# Minibinder replacements against a Bacteroidota DUF4291 protein

The target is a DUF4291 domain-containing protein from Bacteroidota.

Target sequence: MNLNIIPYINYENDLPQEGNYILGQVRDSSIIVYQAFNDRIADYAIANQKFGGADYSFSRMTWIKPNFLWMMYRSSWAEKENQNRILAIEISINGFLELLELGVLTSYDSRFGSLQEWRTQLNTSEVRIQWDPDHGPTGDKLKRRAVQIGIKGTALVKFNNSFIKSVTDITDFVKEQKANLDQDKENFCVIHENIVEVIDSLKQKYSIPELLQRGDYN

Starting binder: QDAAELLMLLFLVLKDLFEERLEESDPSDDDEISEEFAEAMKTFSEFLRLLRSGDSEAARKLAKKQSESDNPFAYNLFSFDEAFLNEIISAFQ

The predicted pose of the binder on its target:
């Protein structure tokens, strides 16, 4: 699996400045998502091309992120003790969309019915969708939102056994780019990401804006 | 009173998210997660104080600010839509 990278100076040029957008690197039939783990979990996943082993729990909700810089903020560029290994996980795009269909947003909105109805949906769901503030490479808050997807139980087993296409350790790339960010900003690169398009019902479900500014206006 | 029940349900969801976050994370992250939760609880208490004092403009401003928070507990608690915010404010008036 190869990752498409871009100089950070060009990363923001084609991205929205604010709003709830799913950013990711989409391939022909797949999307890249990220997680950070300790060595034991990462070594197992790389060797087996799926998660498991004594140190991994299917009973806990685990969170995936399609946004690279959000993963860097969360892990402090792989400098946190138990988030020192960064995995790029290629999953089927249909699997990713299935997670969005199953998901329940972790913040209440009146379109989900009463507060009690929504709480019941949230507590019975194996998939949760959470919007967080997006961050720049040095941790500065942006007006754009970044998504993370929480998965547990039967949905997590299906993710692990059916959706994963490959698992790649990108920790060396992360450390190289952190060094560039600190010492050589002209060569600082990140993973190239675009807006992931979803059908209108998912846009409404997750408050994803309609993108009208990408057309030819001349 | 109905507003108090609604806010208690939101708080219970926040508490559930906090407990889940602790379970999913390494114990070395417990202090950071607890600090984020404590910050969100302090903000929630201030929101309630503003509502009870009738300062609805300050309550709206605080909720809007927290809907942009990089604190996941504050963000999830305060990202509700304007219709729900209006319902809360009306119930305290």

All structures and outcomes here are computed predictions, and none has been confirmed by experiment.

## Round 1: E32→R + F80→I + F84→L

In the starting binder, the first baseline, F80 and F84 lie against target Y108, and F84 also meets target L115. Binder E32 has no lasting partner. The modelled interaction gets far weaker, and no reliable bound arrangement emerges. Losing both aromatic rings may undo a hydrophobic anchor, though the charge reversal could also contribute.

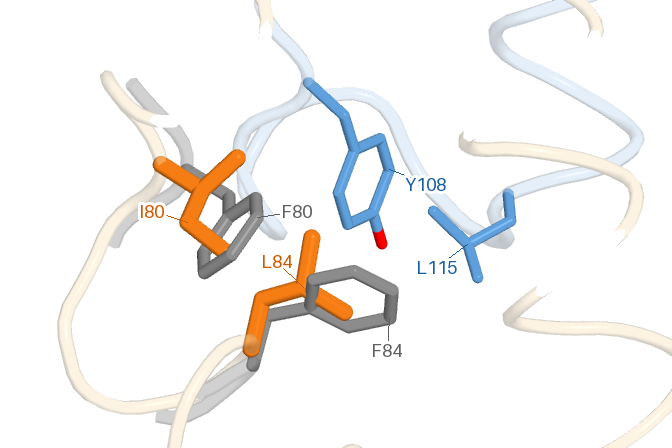
F80→I and F84→L beside target Y108 and L115, with old side chains gray, new ones orange and target residues blue. In every panel, a dashed line is a polar contact in that particular model; the discussion ignores those that don't recur across predictions.

## Round 2: E20→D

Binder E20, in helix 1, rests against target R128 and forms a salt bridge with it. Predicted binding is essentially unchanged, so the baseline stays. The shorter aspartate keeps the bridge, suggesting that charge matters more than length in this setting.

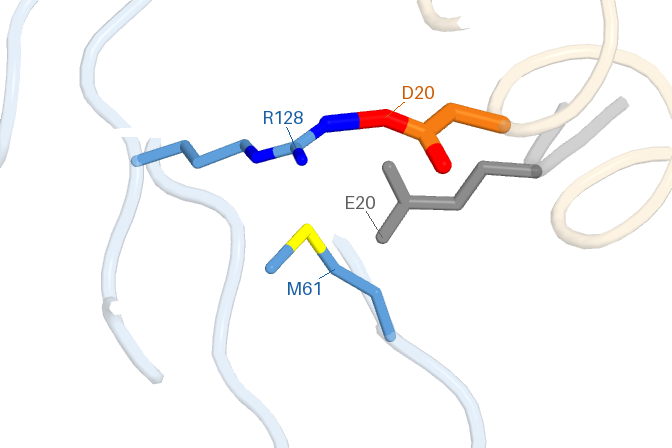
E20→D with target M61 and R128.

## Round 3: L12→F + E20→R + E68→D

Binder L12 contacts target R119, E20 pairs with target R128, and E68 grazes target R145. The variant is a far poorer predicted binder. F12 retains its partner and D68 gains a backbone hydrogen bond to target K141, but R20 puts a positive charge beside target R128. Trading attraction for repulsion is the likeliest cause, although it is not tested alone.

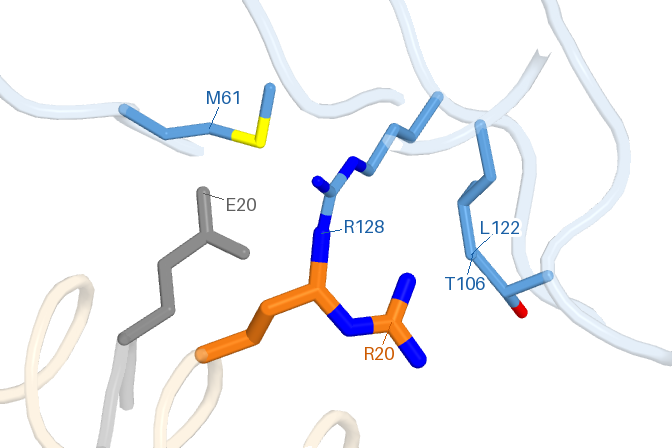
E20→R with target T106 and R128.

## Round 4: L17→Y + E20→D

Binder L17 only brushes target T106, while E20 bridges to target R128. Together these replacements are expected to reduce affinity. D20 keeps the bridge and Y17 hydrogen-bonds to target Q130, while binder L9 loses target Q116. Since E20→D alone is neutral, suspicion falls on the bulky tyrosine or on the pairing.

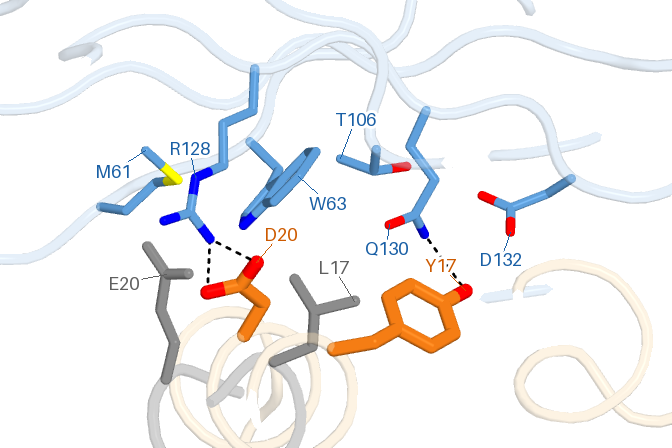
L17→Y and E20→D near target T106, R128 and Q130.

## Round 5: S28→N + D70→L + Y75→D

Binder S28 has no regular partner, loop residue D70 meets target K141, and Y75 in helix 4 lies against target W131 and R145. The modelled interaction becomes much weaker, with no trustworthy placement of the binder. Putting a small charged group beside the tryptophan and removing an acid beside the lysine are both plausible causes.

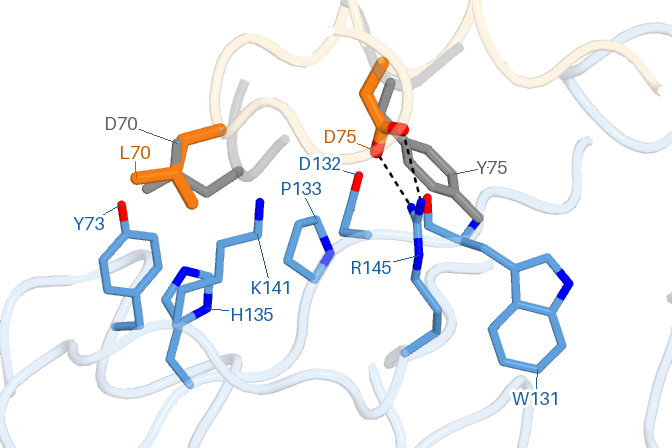
Y75→D and D70→L near target W131, K141 and R145.

## Round 6: E24→Q

Binder E24, late in helix 1, touches and hydrogen-bonds to target W63. Expected affinity holds about level, and the baseline remains the starting binder. Q24 stays against the tryptophan and hydrogen-bonds to the backbone of target M61 instead, so the negative charge appears dispensable.

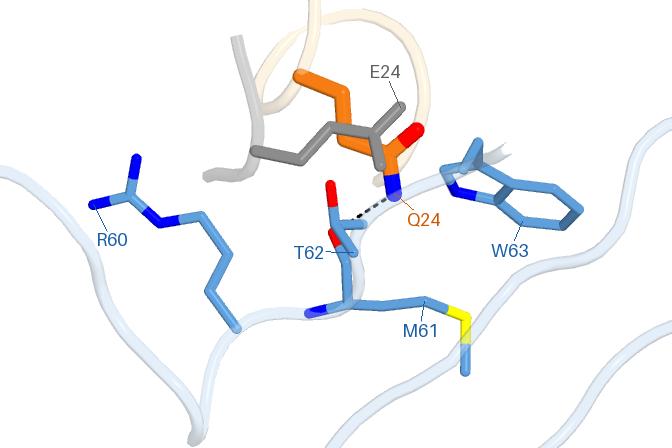
E24→Q with target M61 and W63.

## Round 7: D16→E + E36→L + Y75→M

Binder D16 forms a salt bridge with target R119, E36 makes no persistent contact, and Y75 meets target W131 and R145. This variant is a better predicted binder and becomes the baseline.

E16 preserves the bridge, and L36 stays out of the interface. M75 keeps the tyrosine's partners and also reaches target D132 and P133. A flexible, nonpolar side chain may follow this surface better than a rigid ring, but the gain belongs to the set as a whole.

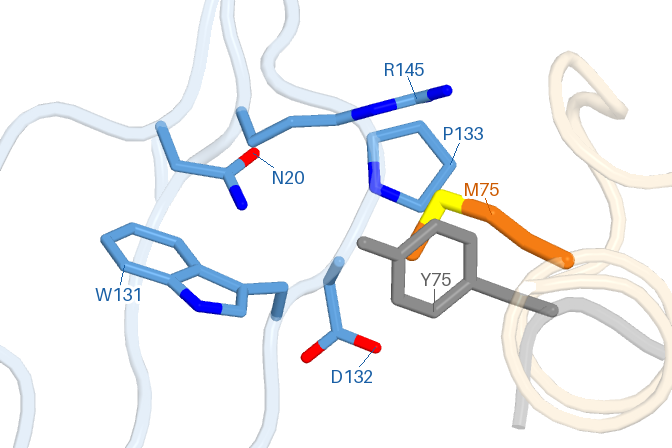
Y75→M with target W131, D132, P133 and R145.

## Round 8: E20→A + R21→H + D70→E

In the new baseline, binder E20 and D70 form salt bridges with target R128 and K141 respectively, and R21 leans on target W63. The result is expected to be a weaker binder. A20 hardly reaches the arginine, and E70 touches the lysine without bridging to it. These lost ion pairs probably outweigh the new bonds, including one from H21 to target Q130.

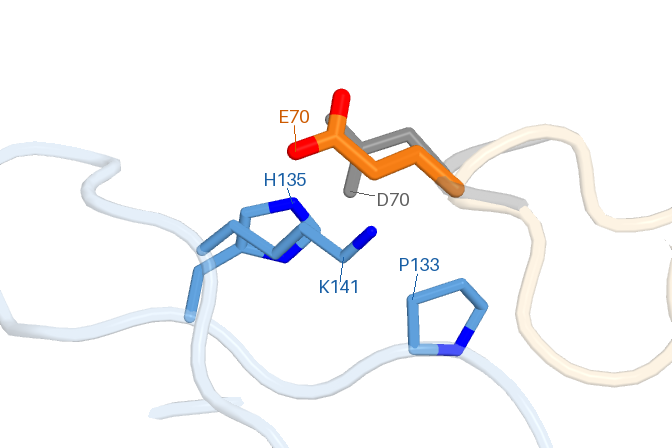
D70→E near target H135 and K141.

## Round 9: L17→Y

Binder L17 now sits against target T106 and R128. On its own, this replacement is expected to reduce affinity sharply. The binder has no dependable docked position, so there are no new contacts to interpret. With these neighbouring residues, the larger ring may be hard to accommodate.

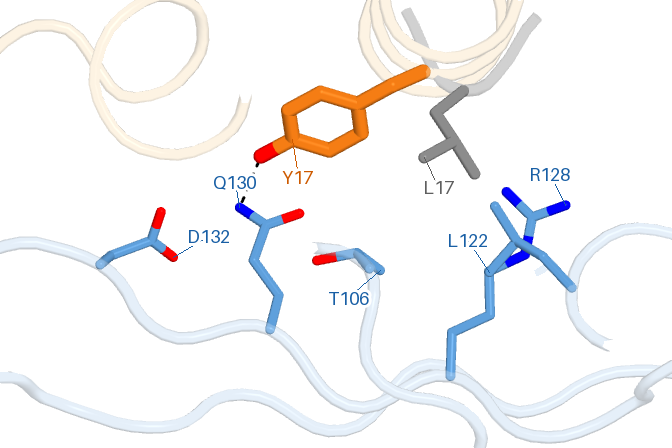
L17→Y near target T106, R128 and Q130.

## Round 10: A3→G + E24→S

Binder A3 has no consistent target partner, while E24 lies along target R60 and M61. The modelled interaction gets stronger, and both replacements enter the baseline.

G3 remains unengaged, and S24 only skims target R60, M61 and W63. Elsewhere, binder E20 gains contact with target M61, and N76 recovers a hydrogen bond to target T106. The small serine may let the helix settle differently, though its effect cannot be separated from the glycine's.

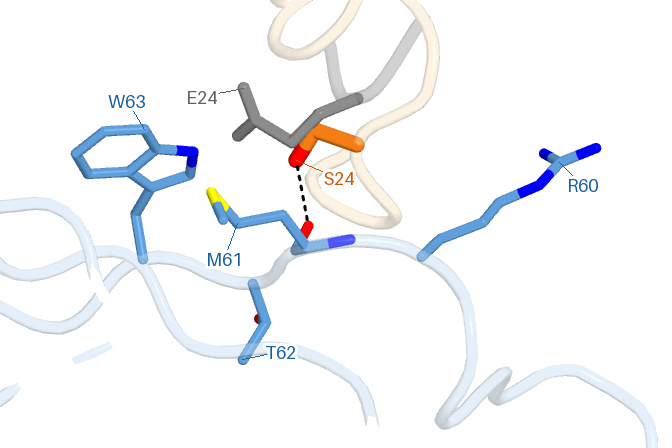
E24→S with target R60, M61 and W63.

## Round 11: N76→L

Binder N76, in helix 4, touches target S107 and hydrogen-bonds to target T106 and the backbone of target W131. The change yields a much poorer predicted binder. L76 contacts target T106 and Q130 but forms neither bond, and binder M75 loses target W131. Leucine is similar in size to asparagine, so the site probably needs the amide's polar groups.

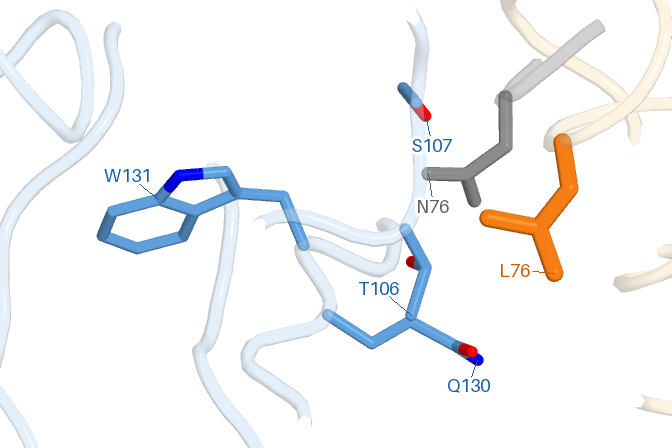
N76→L among target T106, S107, Q130 and W131.

## Round 12: P27→L + D81→N

Binder P27, in helix 2, makes no sustained contact. Binder D81 hydrogen-bonds to the side chain and backbone of target S110, despite sitting near the like-charged target D109. Predicted affinity falls steeply.

N81 relieves the repulsion but loses the backbone bond, while L27 grazes target R74 and Q83, and binder D29 loses its bond to Q83. The carboxylate may be the better acceptor here, or removing proline may disturb helix 2.

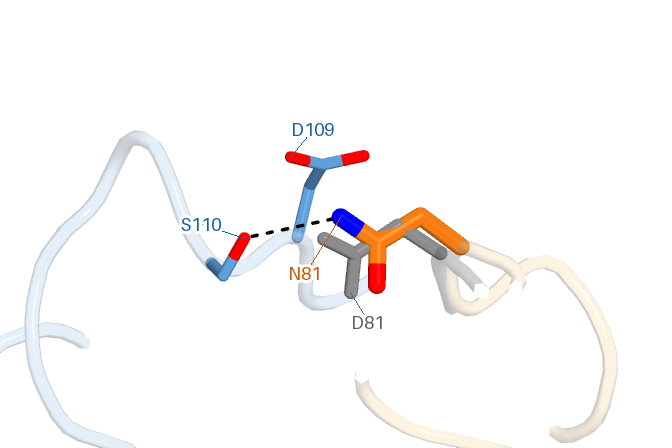
D81→N with target D109 and S110.

## Round 13: S25→G + S79→G

Binder S25 makes a backbone-to-backbone hydrogen bond with target M61 and also bonds to target T62. Binder S79 lightly touches target S107 and Y108. The modelled interaction is about as strong as before, and the baseline stands. G25 loses the T62 bond but keeps the backbone pairing, and G79 stays peripheral, so neither hydroxyl seems essential.

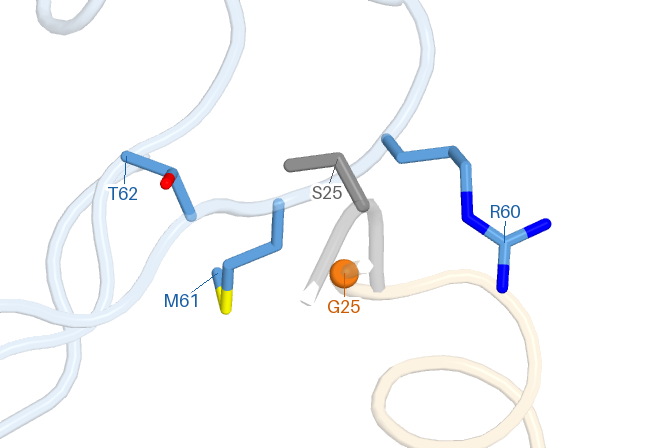
S25→G beside target M61 and T62.

## Round 14: V13→I

Binder V13, midway along helix 1, nestles against target W118 and R119. The replacement is expected to enhance affinity and joins the baseline. I13 keeps these partners and extends to target L115, so its extra carbon probably fills hydrophobic space along the target helix. Binder S24 and D26 also gain hydrogen bonds, to target W63 and N82 respectively.

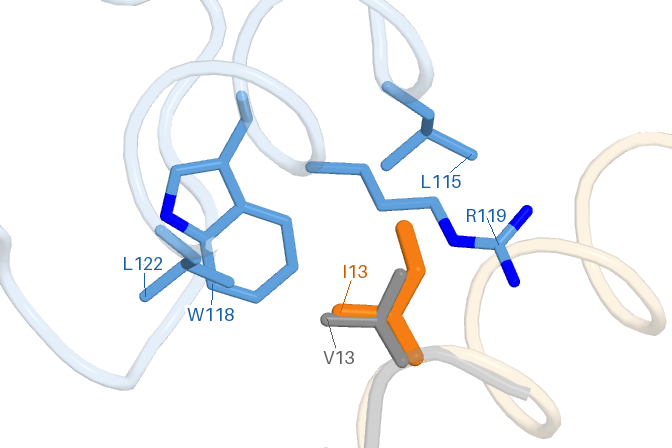
V13→I against target L115, W118 and R119.

## Round 15: L17→Y + R21→Y

Binder L17 contacts target T106 and L122. Binder R21 rests on target W63 and hydrogen-bonds to target Q148, close to the positive target residues K65 and R74. Predicted binding changes little, and neither replacement is kept.

Y17 spreads across target W63, T106, R128 and Q130, while Y21 hydrogen-bonds to target R74 and Q148. Relief of charge repulsion might offset a cost at position 17, or the updated baseline may accommodate the ring better. The penalty for Y17 seems to depend on context.

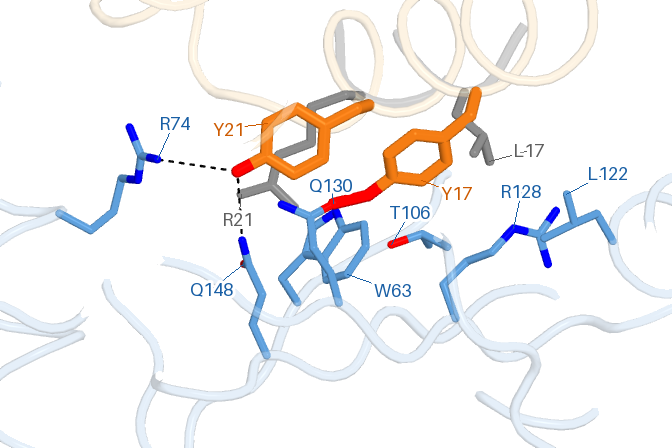
L17→Y and R21→Y near target W63, R74, Q130 and Q148.

## Round 16: R21→Y + E23→D + K42→A

Binder R21 meets target W63 and Q148, E23 makes a backbone hydrogen bond to target R60, and K42 has no stable partner. The variant is neither a better nor a poorer predicted binder, leaving the baseline in place. Y21 keeps only the tryptophan contact, D23 forms a salt bridge with target R60, and A42 stays unengaged. Lost hydrogen bonds from binder S24 and D26 may cancel any benefit.

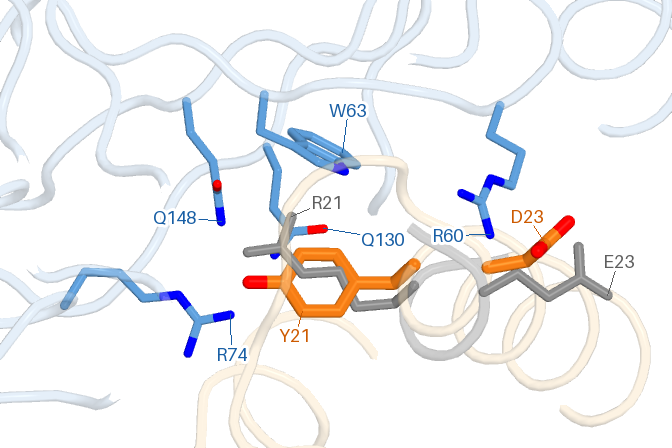
R21→Y and E23→D near target R60, W63 and Q148.

## Round 17: E20→D + E23→D

Binder E20 touches target M61 and bridges to target R128 and K152, while E23 bonds through the backbone to target R60. This pair is expected to give a far weaker binder and is discarded.

D20 retains its contacts. D23 touches target R60 without the hydrogen bond, and binder R21 loses its bond to target Q148. These changes do not readily explain so large a drop. Each replacement appears in an earlier neutral variant, so their combination may be at fault, perhaps because aspartate supports helices less well than glutamate.

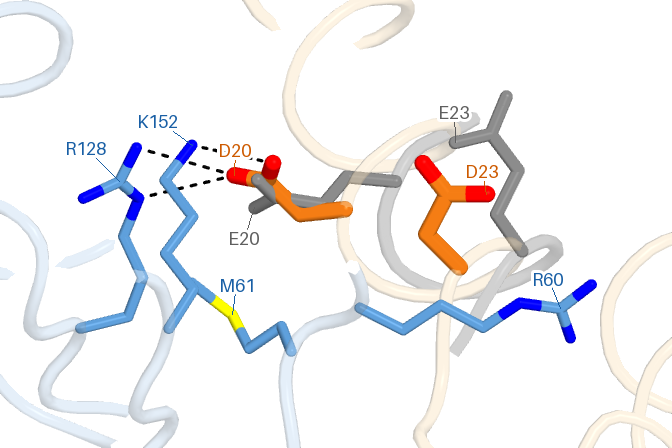
E20→D and E23→D with target R60, R128 and K152.

## The final design

The best design is the baseline from round 14, carrying A3→G + V13→I + D16→E + E24→S + E36→L + Y75→M. It is a far better predicted binder than the start, with a confidently modelled interface.

Final binder: QDGAELLMLLFLILKELFEERLESSDPSDDDEISELFAEAMKTFSEFLRLLRSGDSEAARKLAKKQSESDNPFAMNLFSFDEAFLNEIISAFQ

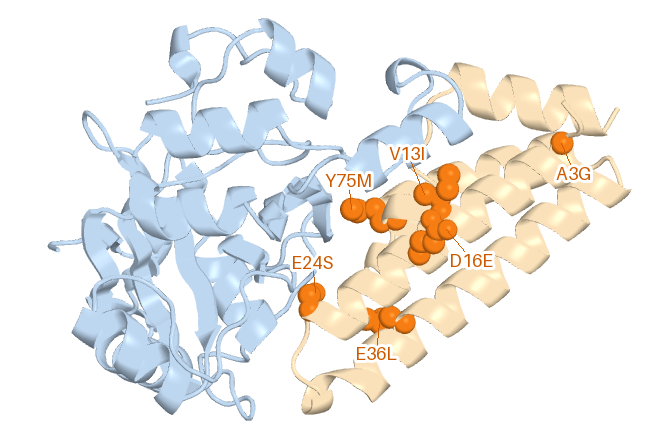
The whole final complex, with the target pale blue, the binder pale orange and side chains that differ from the start as orange spheres.

## What this target wants from a binder

The predictions favor a nonpolar face on binder helix 1, formed by L9, L10, L12, I13 and L14, against target L115, W118 and R119. Isoleucine at 13 is the one gain traced to a single replacement. Leucine is the safer choice at binder position 17, and acids at 16 and 20 complement target R119, R128 and K152. Binder position 24 needs no charge and suits a small serine.

Further along the binder, the predictions favor aspartate at 70 near target K141, methionine at 75 over target W131 and P133, and the hydrogen-bonding amide of N76. They also support keeping binder D81 at target S110, and F80 and F84 at target Y108, though these change only in combination.

Changes to avoid in the binder are leucine at 76 and, on evidence from combined replacements, loss of the acid at 20, aspartate at 75, and aspartates at both 20 and 23. Tyrosine at 17 is neutral at best, even where it adds modelled contacts.